# Substitutions in a minibinder against a plasmid stabilization protein

The starting design is an 88-residue minibinder that lays a five-stranded sheet against a mostly helical surface of its target, a plasmid stabilization protein from Campylobacterota.

Target sequence, possibly one domain of the protein: MNIEKSKDYERTFKRITKRYILTCENIESTIELFKTDSSNQKLQFKKIQCKHDKNRHSIRIPNTQYRILISIDENVAVLQCICDHDEYSMRNKRC

Starting design: GNYYEIKEGPNFLEAILEIDGNLFELEIDYDYEKKEFEFYLFDSKISEEKEVTKKEAISLAKKLFKEAGKEKGKKRFLKLAKELLASF

Predicted complex (target, then binder):
Amino acid sequence: MNIEKSKDYERTFKRITKRYILTCENIESTIELFKTDSSNQKLQFKKIQCKHDKNRHSIRIPNTQYRILISIDENVAVLQCICDHDEYSMRNKRC
Amino acid sequence: GNYYEIKEGPNFLEAILEIDGNLFELEIDYDYEKKEFEFYLFDSKISEEKEVTKKEAISLAKKLFKEAGKEKGKKRFLKLAKELLASF
């Protein structure tokens, strides 16, 4: 699984780490777990129904209220953003 | 309908607004290293973040909450912004 990062992911990553909400290690270890064991129950990996992205998925950052939104196509996962529960709900209604 | 959420922490305040299908994020952040406030508007329609001035951020807050029809949210956000800006 090849990982790519969107501009919105980079923006939300910078924001969350600069505000000391999550560490770089919290986020990067979650991505590494996804790459090595995507079925791990801590990730709660699931497909999201999304009008404009048929391949939208999410994973949970373990022990937090944050999720990483991902678009997966074949062997490429594009990280779309890091968001909390309320942002997740809002983005899912619109995607 | 239109939606809003206000997020706050020790060094930040953020408004997230959904207006007629568009998502806007208005951010006030204190940078501990620079000892300065930074202000941003993110518009999800164009996936673009723009740094704005303090004056522009306050004007944008009033405009966006008015467009969303969320007067209570506006009052709360402006109160919290005043408090945050006075804290540093």

Binder carboxylates pair with the target's Arg11, Arg15, Lys18 and Arg19. The binder's Tyr3, Ile16 and Leu23 gather around target Met90, while its Phe12 and Tyr32 reach the target loop containing Tyr20 and Ile21. All structures and outcomes here come from computation, not from experiment.

Each trial alters the incumbent, the best binder so far.

## Trial 1: N22E

Asn22, in strand 3, grazes target Arg94. With glutamate there, predicted binding is unchanged. The new carboxylate finds no steady partner despite the nearby arginine, and the starting design stays.

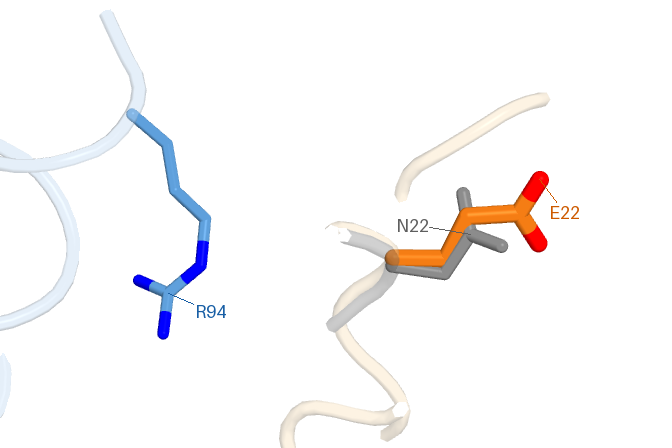
N22E beside target Arg94, with the old side chain gray, the new one orange and target residues blue. Throughout, dashed lines are the polar contacts of just the one model drawn; only those that persist from model to model count as bonds in the text.

## Trial 2: L23F and E38L

Leu23 in strand 3 rests on target Met90, and Glu38 in strand 4 pairs with target Lys18. The variant comes out level in the prediction and is set aside. Phenylalanine preserves the methionine contact, while leucine gives up the salt bridge.

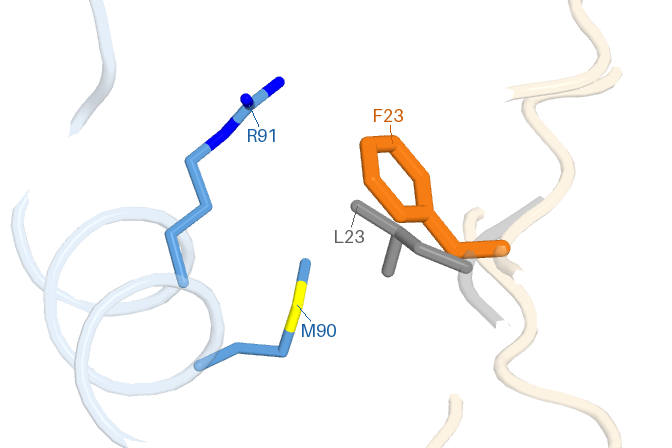
L23F with target Met90 and Arg91.

## Trial 3: F42W and S47D

Phe42 in strand 4 lies against target Arg11, while Ser47 in strand 5 has no steady partner. Predicted affinity rises, and both substitutions are carried forward.

Trp42 spans target Asp8 and Arg11. Target Lys7 gains a hydrogen bond with the binder's backbone at Asp47 and a salt bridge with binder Glu48. The broader ring and added polar contacts may outweigh placing Asp47 near the like-charged Asp8, but this trial cannot divide the credit.

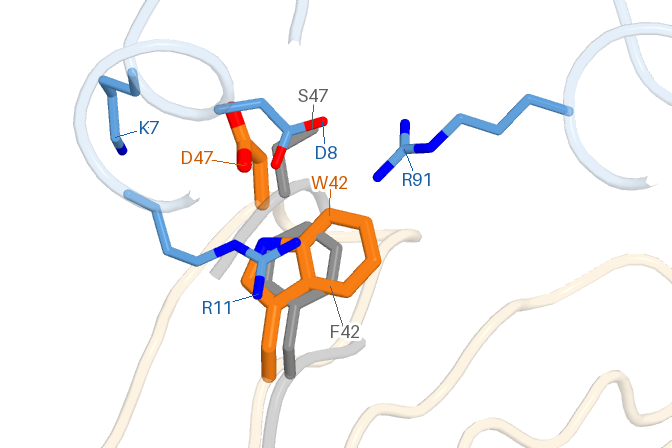
F42W and S47D with target Lys7, Asp8, Arg11 and Arg91.

## Trial 4: E5L

Glu5, in strand 1, sits close to target Asp86. Leucine comes out ahead in the prediction and joins the incumbent. It packs against target Asp86 and Met90, and binder Tyr3 now reaches target Lys93. The likely benefit is an exchange of charge repulsion for nonpolar packing.

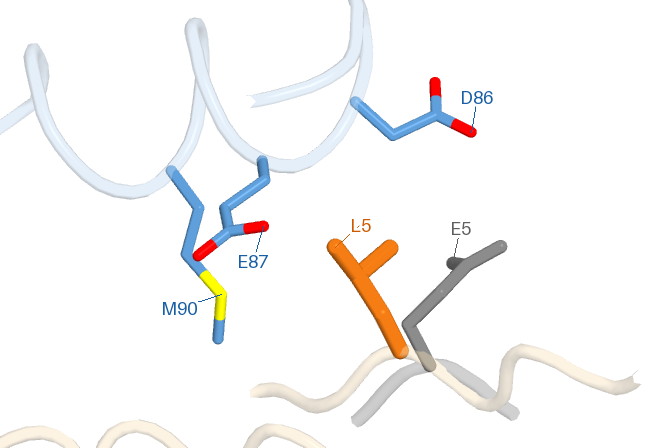
E5L with target Asp86, Glu87 and Met90.

## Trial 5: E49Q

Glu49, in strand 5, leans on target Arg11. Glutamine leaves predicted binding about the same and is not kept. It makes the same contact, suggesting that the charge is dispensable in this incumbent.

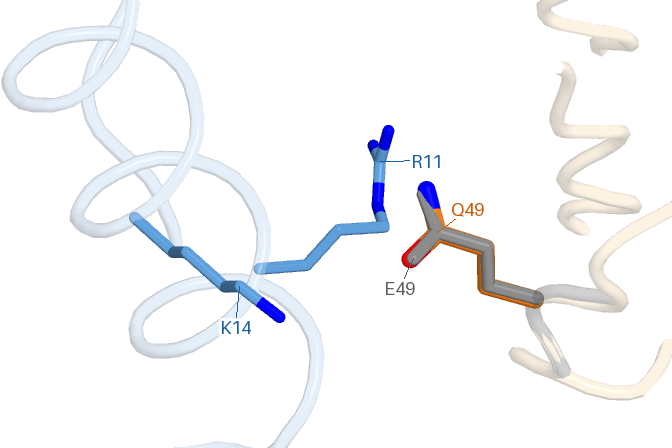
E49Q with target Arg11 and Lys14.

## Trial 6: N11Y and W42S

The binder's loop residue Asn11 brushes target Lys18 and Arg19, and its Trp42 covers target Asp8 and Arg11. Predicted affinity falls sharply. The variant cannot be placed reliably on the target, so its contacts are unknown. Losing the large ring is a plausible cause, though the tyrosine may contribute.

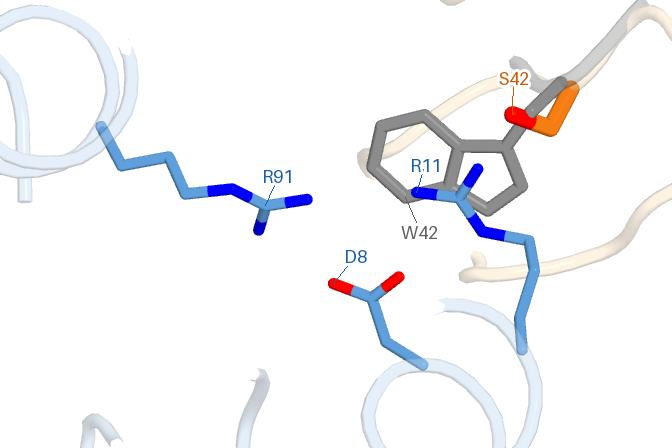
W42S laid onto the earlier design's pose, with target Asp8, Arg11 and Arg91.

## Trial 7: Y32P and W42Y

Tyr32, in a binder loop, touches target Tyr20, while Trp42 lies over target Asp8 and Arg11. The pair comes out behind in the prediction. Tyr42 keeps both partners, but Pro32 has none. Lost packing, proline's backbone constraint or the smaller ring at position 42 could each be responsible.

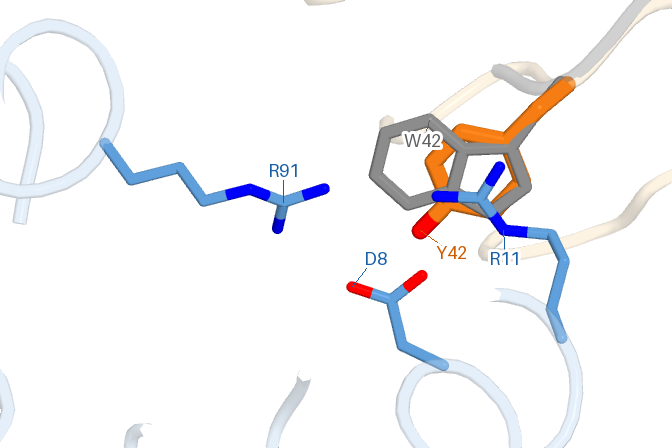
W42Y with target Asp8, Arg11 and Arg91.

## Trial 8: Y32F

Here Tyr32, the neighbor of target Tyr20, loses only its hydroxyl. Predicted affinity holds steady, and the incumbent stands. Phenylalanine only skims Tyr20, so neither the hydroxyl nor close packing there appears essential.

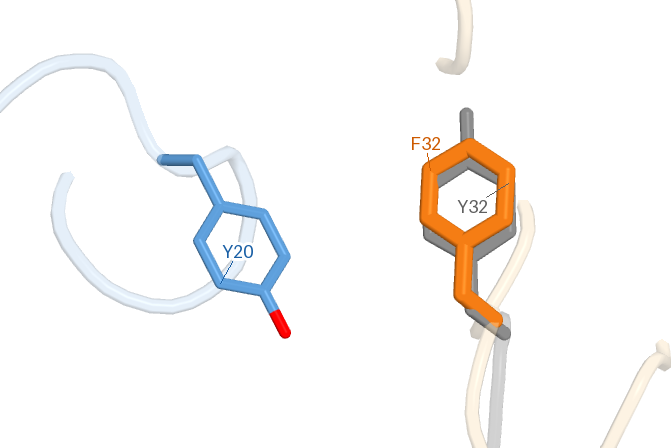
Y32F beside target Tyr20.

## Trial 9: D47K

Asp47 hydrogen-bonds through its backbone to target Lys7 and lies near target Asp8. Reversing its charge leaves predicted binding unchanged, so aspartate stays. The new lysine scarcely reaches target Lys7; relief from repulsion may offset the lost bond.

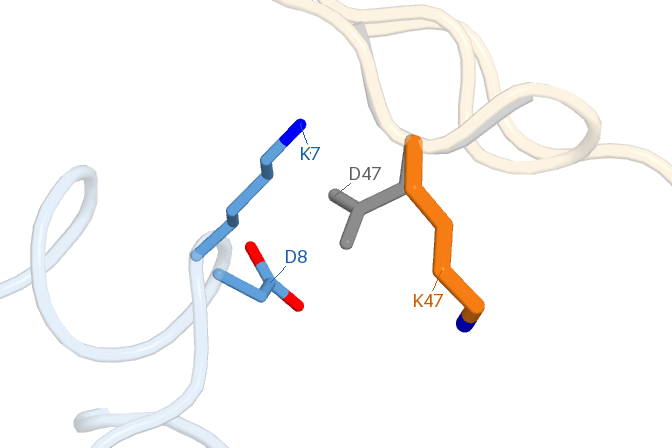
D47K with target Lys7 and Asp8.

## Trial 10: G1E

Gly1, at the binder's amino terminus, has a glancing contact with target Lys93. The prediction is effectively a tie, and glycine remains. Glutamate makes no lasting contact, perhaps because a chain end is too mobile to hold a salt bridge.

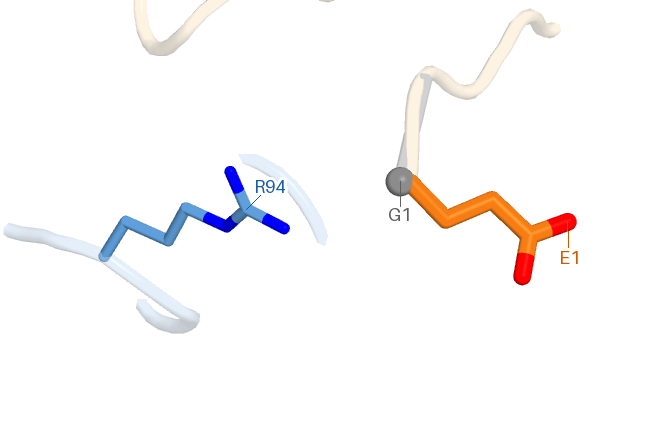
G1E with target Arg94.

## Trial 11: E49M

Glu49, lying against target Arg11, now becomes methionine. Predicted binding is reduced. Methionine retains that contact, but binder Asp47 and Glu48 both lose their bonds to target Lys7. Since glutamine is tolerated, the cost probably reflects lost polarity more than lost charge.

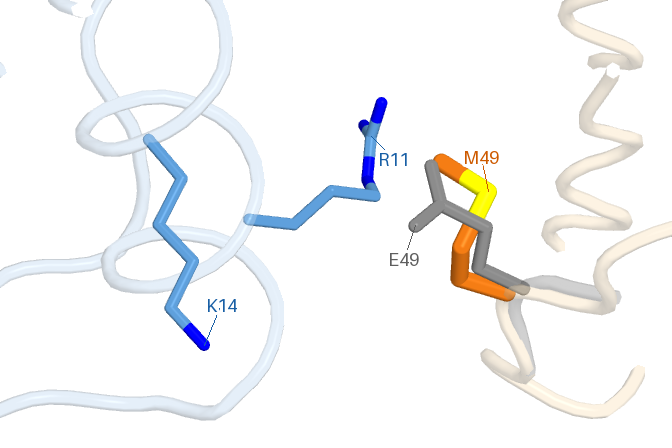
E49M with target Arg11 and Lys14.

## Trial 12: N11R and W42Y

Asn11 sits at the fringe of target Lys18 and Arg19, and Trp42 contacts target Asp8 and Arg11. With both replaced, predicted affinity falls.

The new arginine has no steady partner, Tyr42 touches only target Arg11, and binder Glu48 loses its bridge to target Lys7. Every variant that replaces Trp42 has fallen behind, which suggests the large ring matters, although each carries a second substitution.

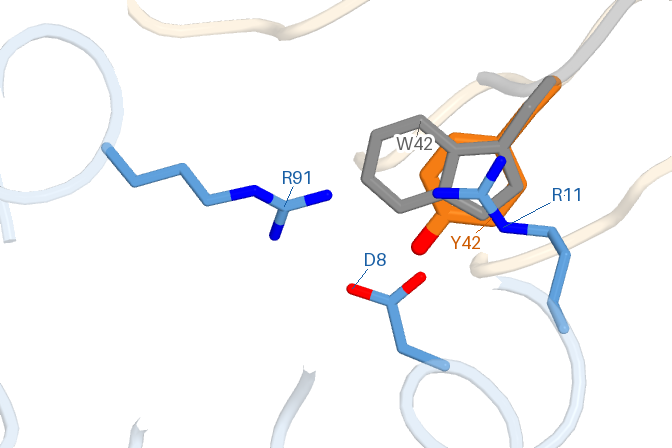
W42Y with target Asp8, Arg11 and Arg91.

## Trial 13: F12T and D31N

Phe12 in strand 2 packs against target Arg19 and Ile21, and Asp31 in strand 3 bridges to target Lys18. This variant trails the incumbent in the prediction. Threonine keeps Arg19 but misses Ile21, and asparagine lets go of Lys18. Either loss could matter, and contacts shift elsewhere too.

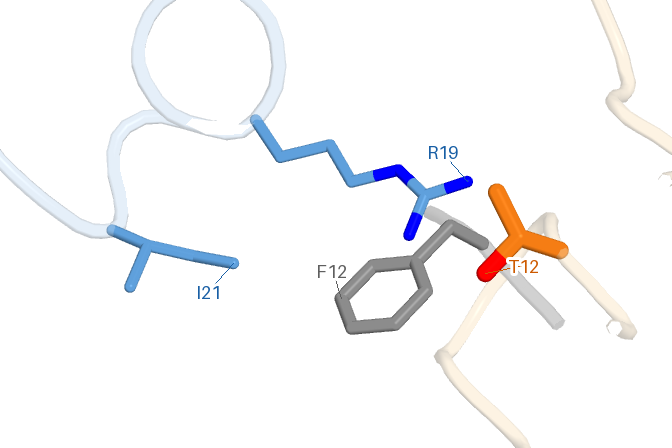
F12T with target Arg19 and Ile21.

## Trial 14: Y3E

Tyr3, in strand 1, rests on target Met90 and Lys93. Predicted binding is improved with glutamate, which is carried forward. Glu3 forms a salt bridge with Lys93, suggesting that charge pairing suits this spot better than aromatic packing.

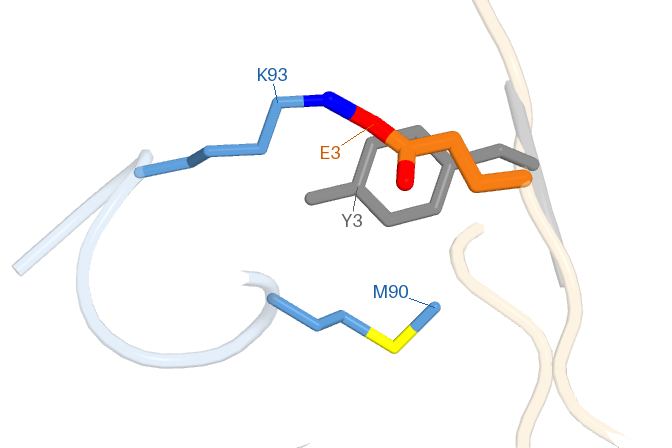
Y3E with target Met90 and Lys93.

## Trial 15: E38A

Glu38 forms a salt bridge with target Lys18. Trimming it to alanine makes no clear difference to predicted affinity, and glutamate stays. The bridge disappears, as it does with E38L, so it probably contributes little. Exposed ion pairs often barely repay the cost of displacing water.

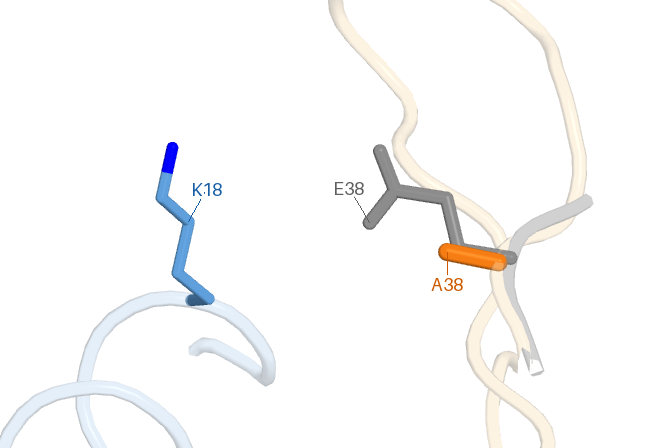
E38A beside target Lys18.

## Trial 16: L5W and D47E

Leu5 sits against target Asp86 and Met90, and the backbone of Asp47 bonds to target Lys7. Enlarging both side chains lowers predicted affinity. Tryptophan reaches the same partners as leucine, while Glu47 loses the hydrogen bond. D47K loses that bond without a net penalty, so bulk at position 5 is a reasonable suspect, though unproven.

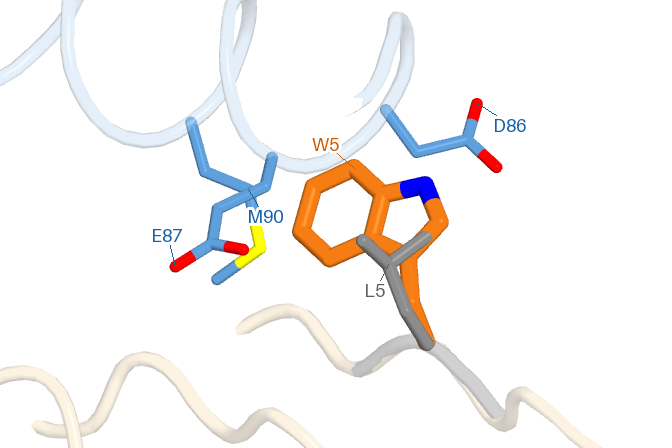
L5W with target Asp86, Glu87 and Met90.

## Trial 17: E27N

Glu27, in strand 3, makes salt bridges with target Arg11, Arg15 and Arg19. With neutral asparagine, predicted affinity rises sharply, and the variant becomes the incumbent.

Asn27 packs against Arg15 and hydrogen-bonds to Arg19. Nearby, binder Tyr40 settles against target Arg15, and binder Glu49 bridges to target Arg11 and Arg15, while binder Glu14 and Glu25 give up their bridges to Arg15. Removing a charge from a crowded acidic patch may ease repulsion and let the arginines find better arrangements. A residue's own salt bridges can thus be a poor guide to its value.

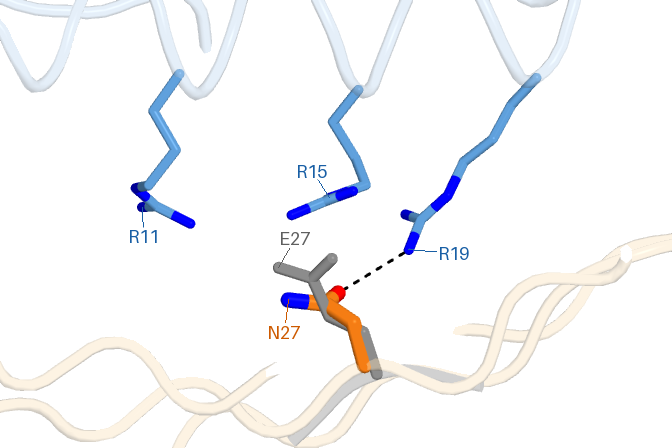
E27N with target Arg11, Arg15 and Arg19.

## Trial 18: L5H and E25D

Leu5 now contacts target Asp86, Glu87 and Met90, while Glu25 in strand 3 pairs with target Arg11 close to target Glu87. Predicted binding is unchanged, and neither substitution is kept. Histidine holds Asp86 and Met90, and aspartate adds a bridge to target Arg15 but remains near Glu87. Both may be neutral, or their effects may cancel.

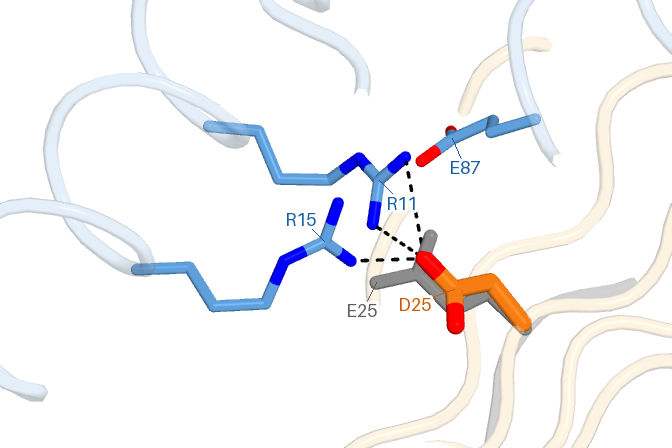
E25D with target Arg11, Arg15 and Glu87.

## The final design

The best of the series is the variant from trial 17, carrying Y3E, E5L, E27N, F42W and S47D. It comes out far ahead of the start in the prediction, and its interface is modelled with confidence.

Final design: GNEYLIKEGPNFLEAILEIDGNLFELNIDYDYEKKEFEFYLWDSKIDEEKEVTKKEAISLAKKLFKEAGKEKGKKRFLKLAKELLASF

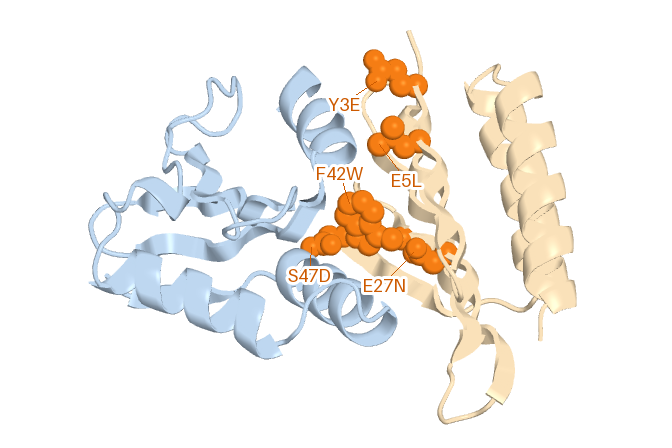
The final complex, with the target pale blue, the binder pale orange and side chains that differ from the start as orange spheres.

## What this target wants from a binder

Opposite target Arg11, Arg15 and Arg19, the predictions favor an acidic surface with a neutral interruption: carboxylates at binder positions 14, 25 and 29, a small amide at 27, and a polar side chain at 49. Aromatic residues supply packing, with Tyr40 on target Arg15, Trp42 on target Asp8 and Arg11, and Phe12 on target Arg19 and Ile21. Support for the last two comes only from paired substitutions.

Around target Met90, the predictions favor leucine at binder position 5, alongside the nonpolar residues at 16 and 23, and glutamate at 3 to meet target Lys93. Binder Lys7 pairs with target Asp84 and Glu87, and binder Glu18 with target Arg94, though neither position is varied.

The predictions argue against glutamate at binder positions 5 and 27 and methionine at 49. More tentatively, they discourage shrinking the rings at 12 and 42, proline at 32 and tryptophan at 5. Extra charges that find no steady partner, as at positions 1 and 22, bring no predicted gain.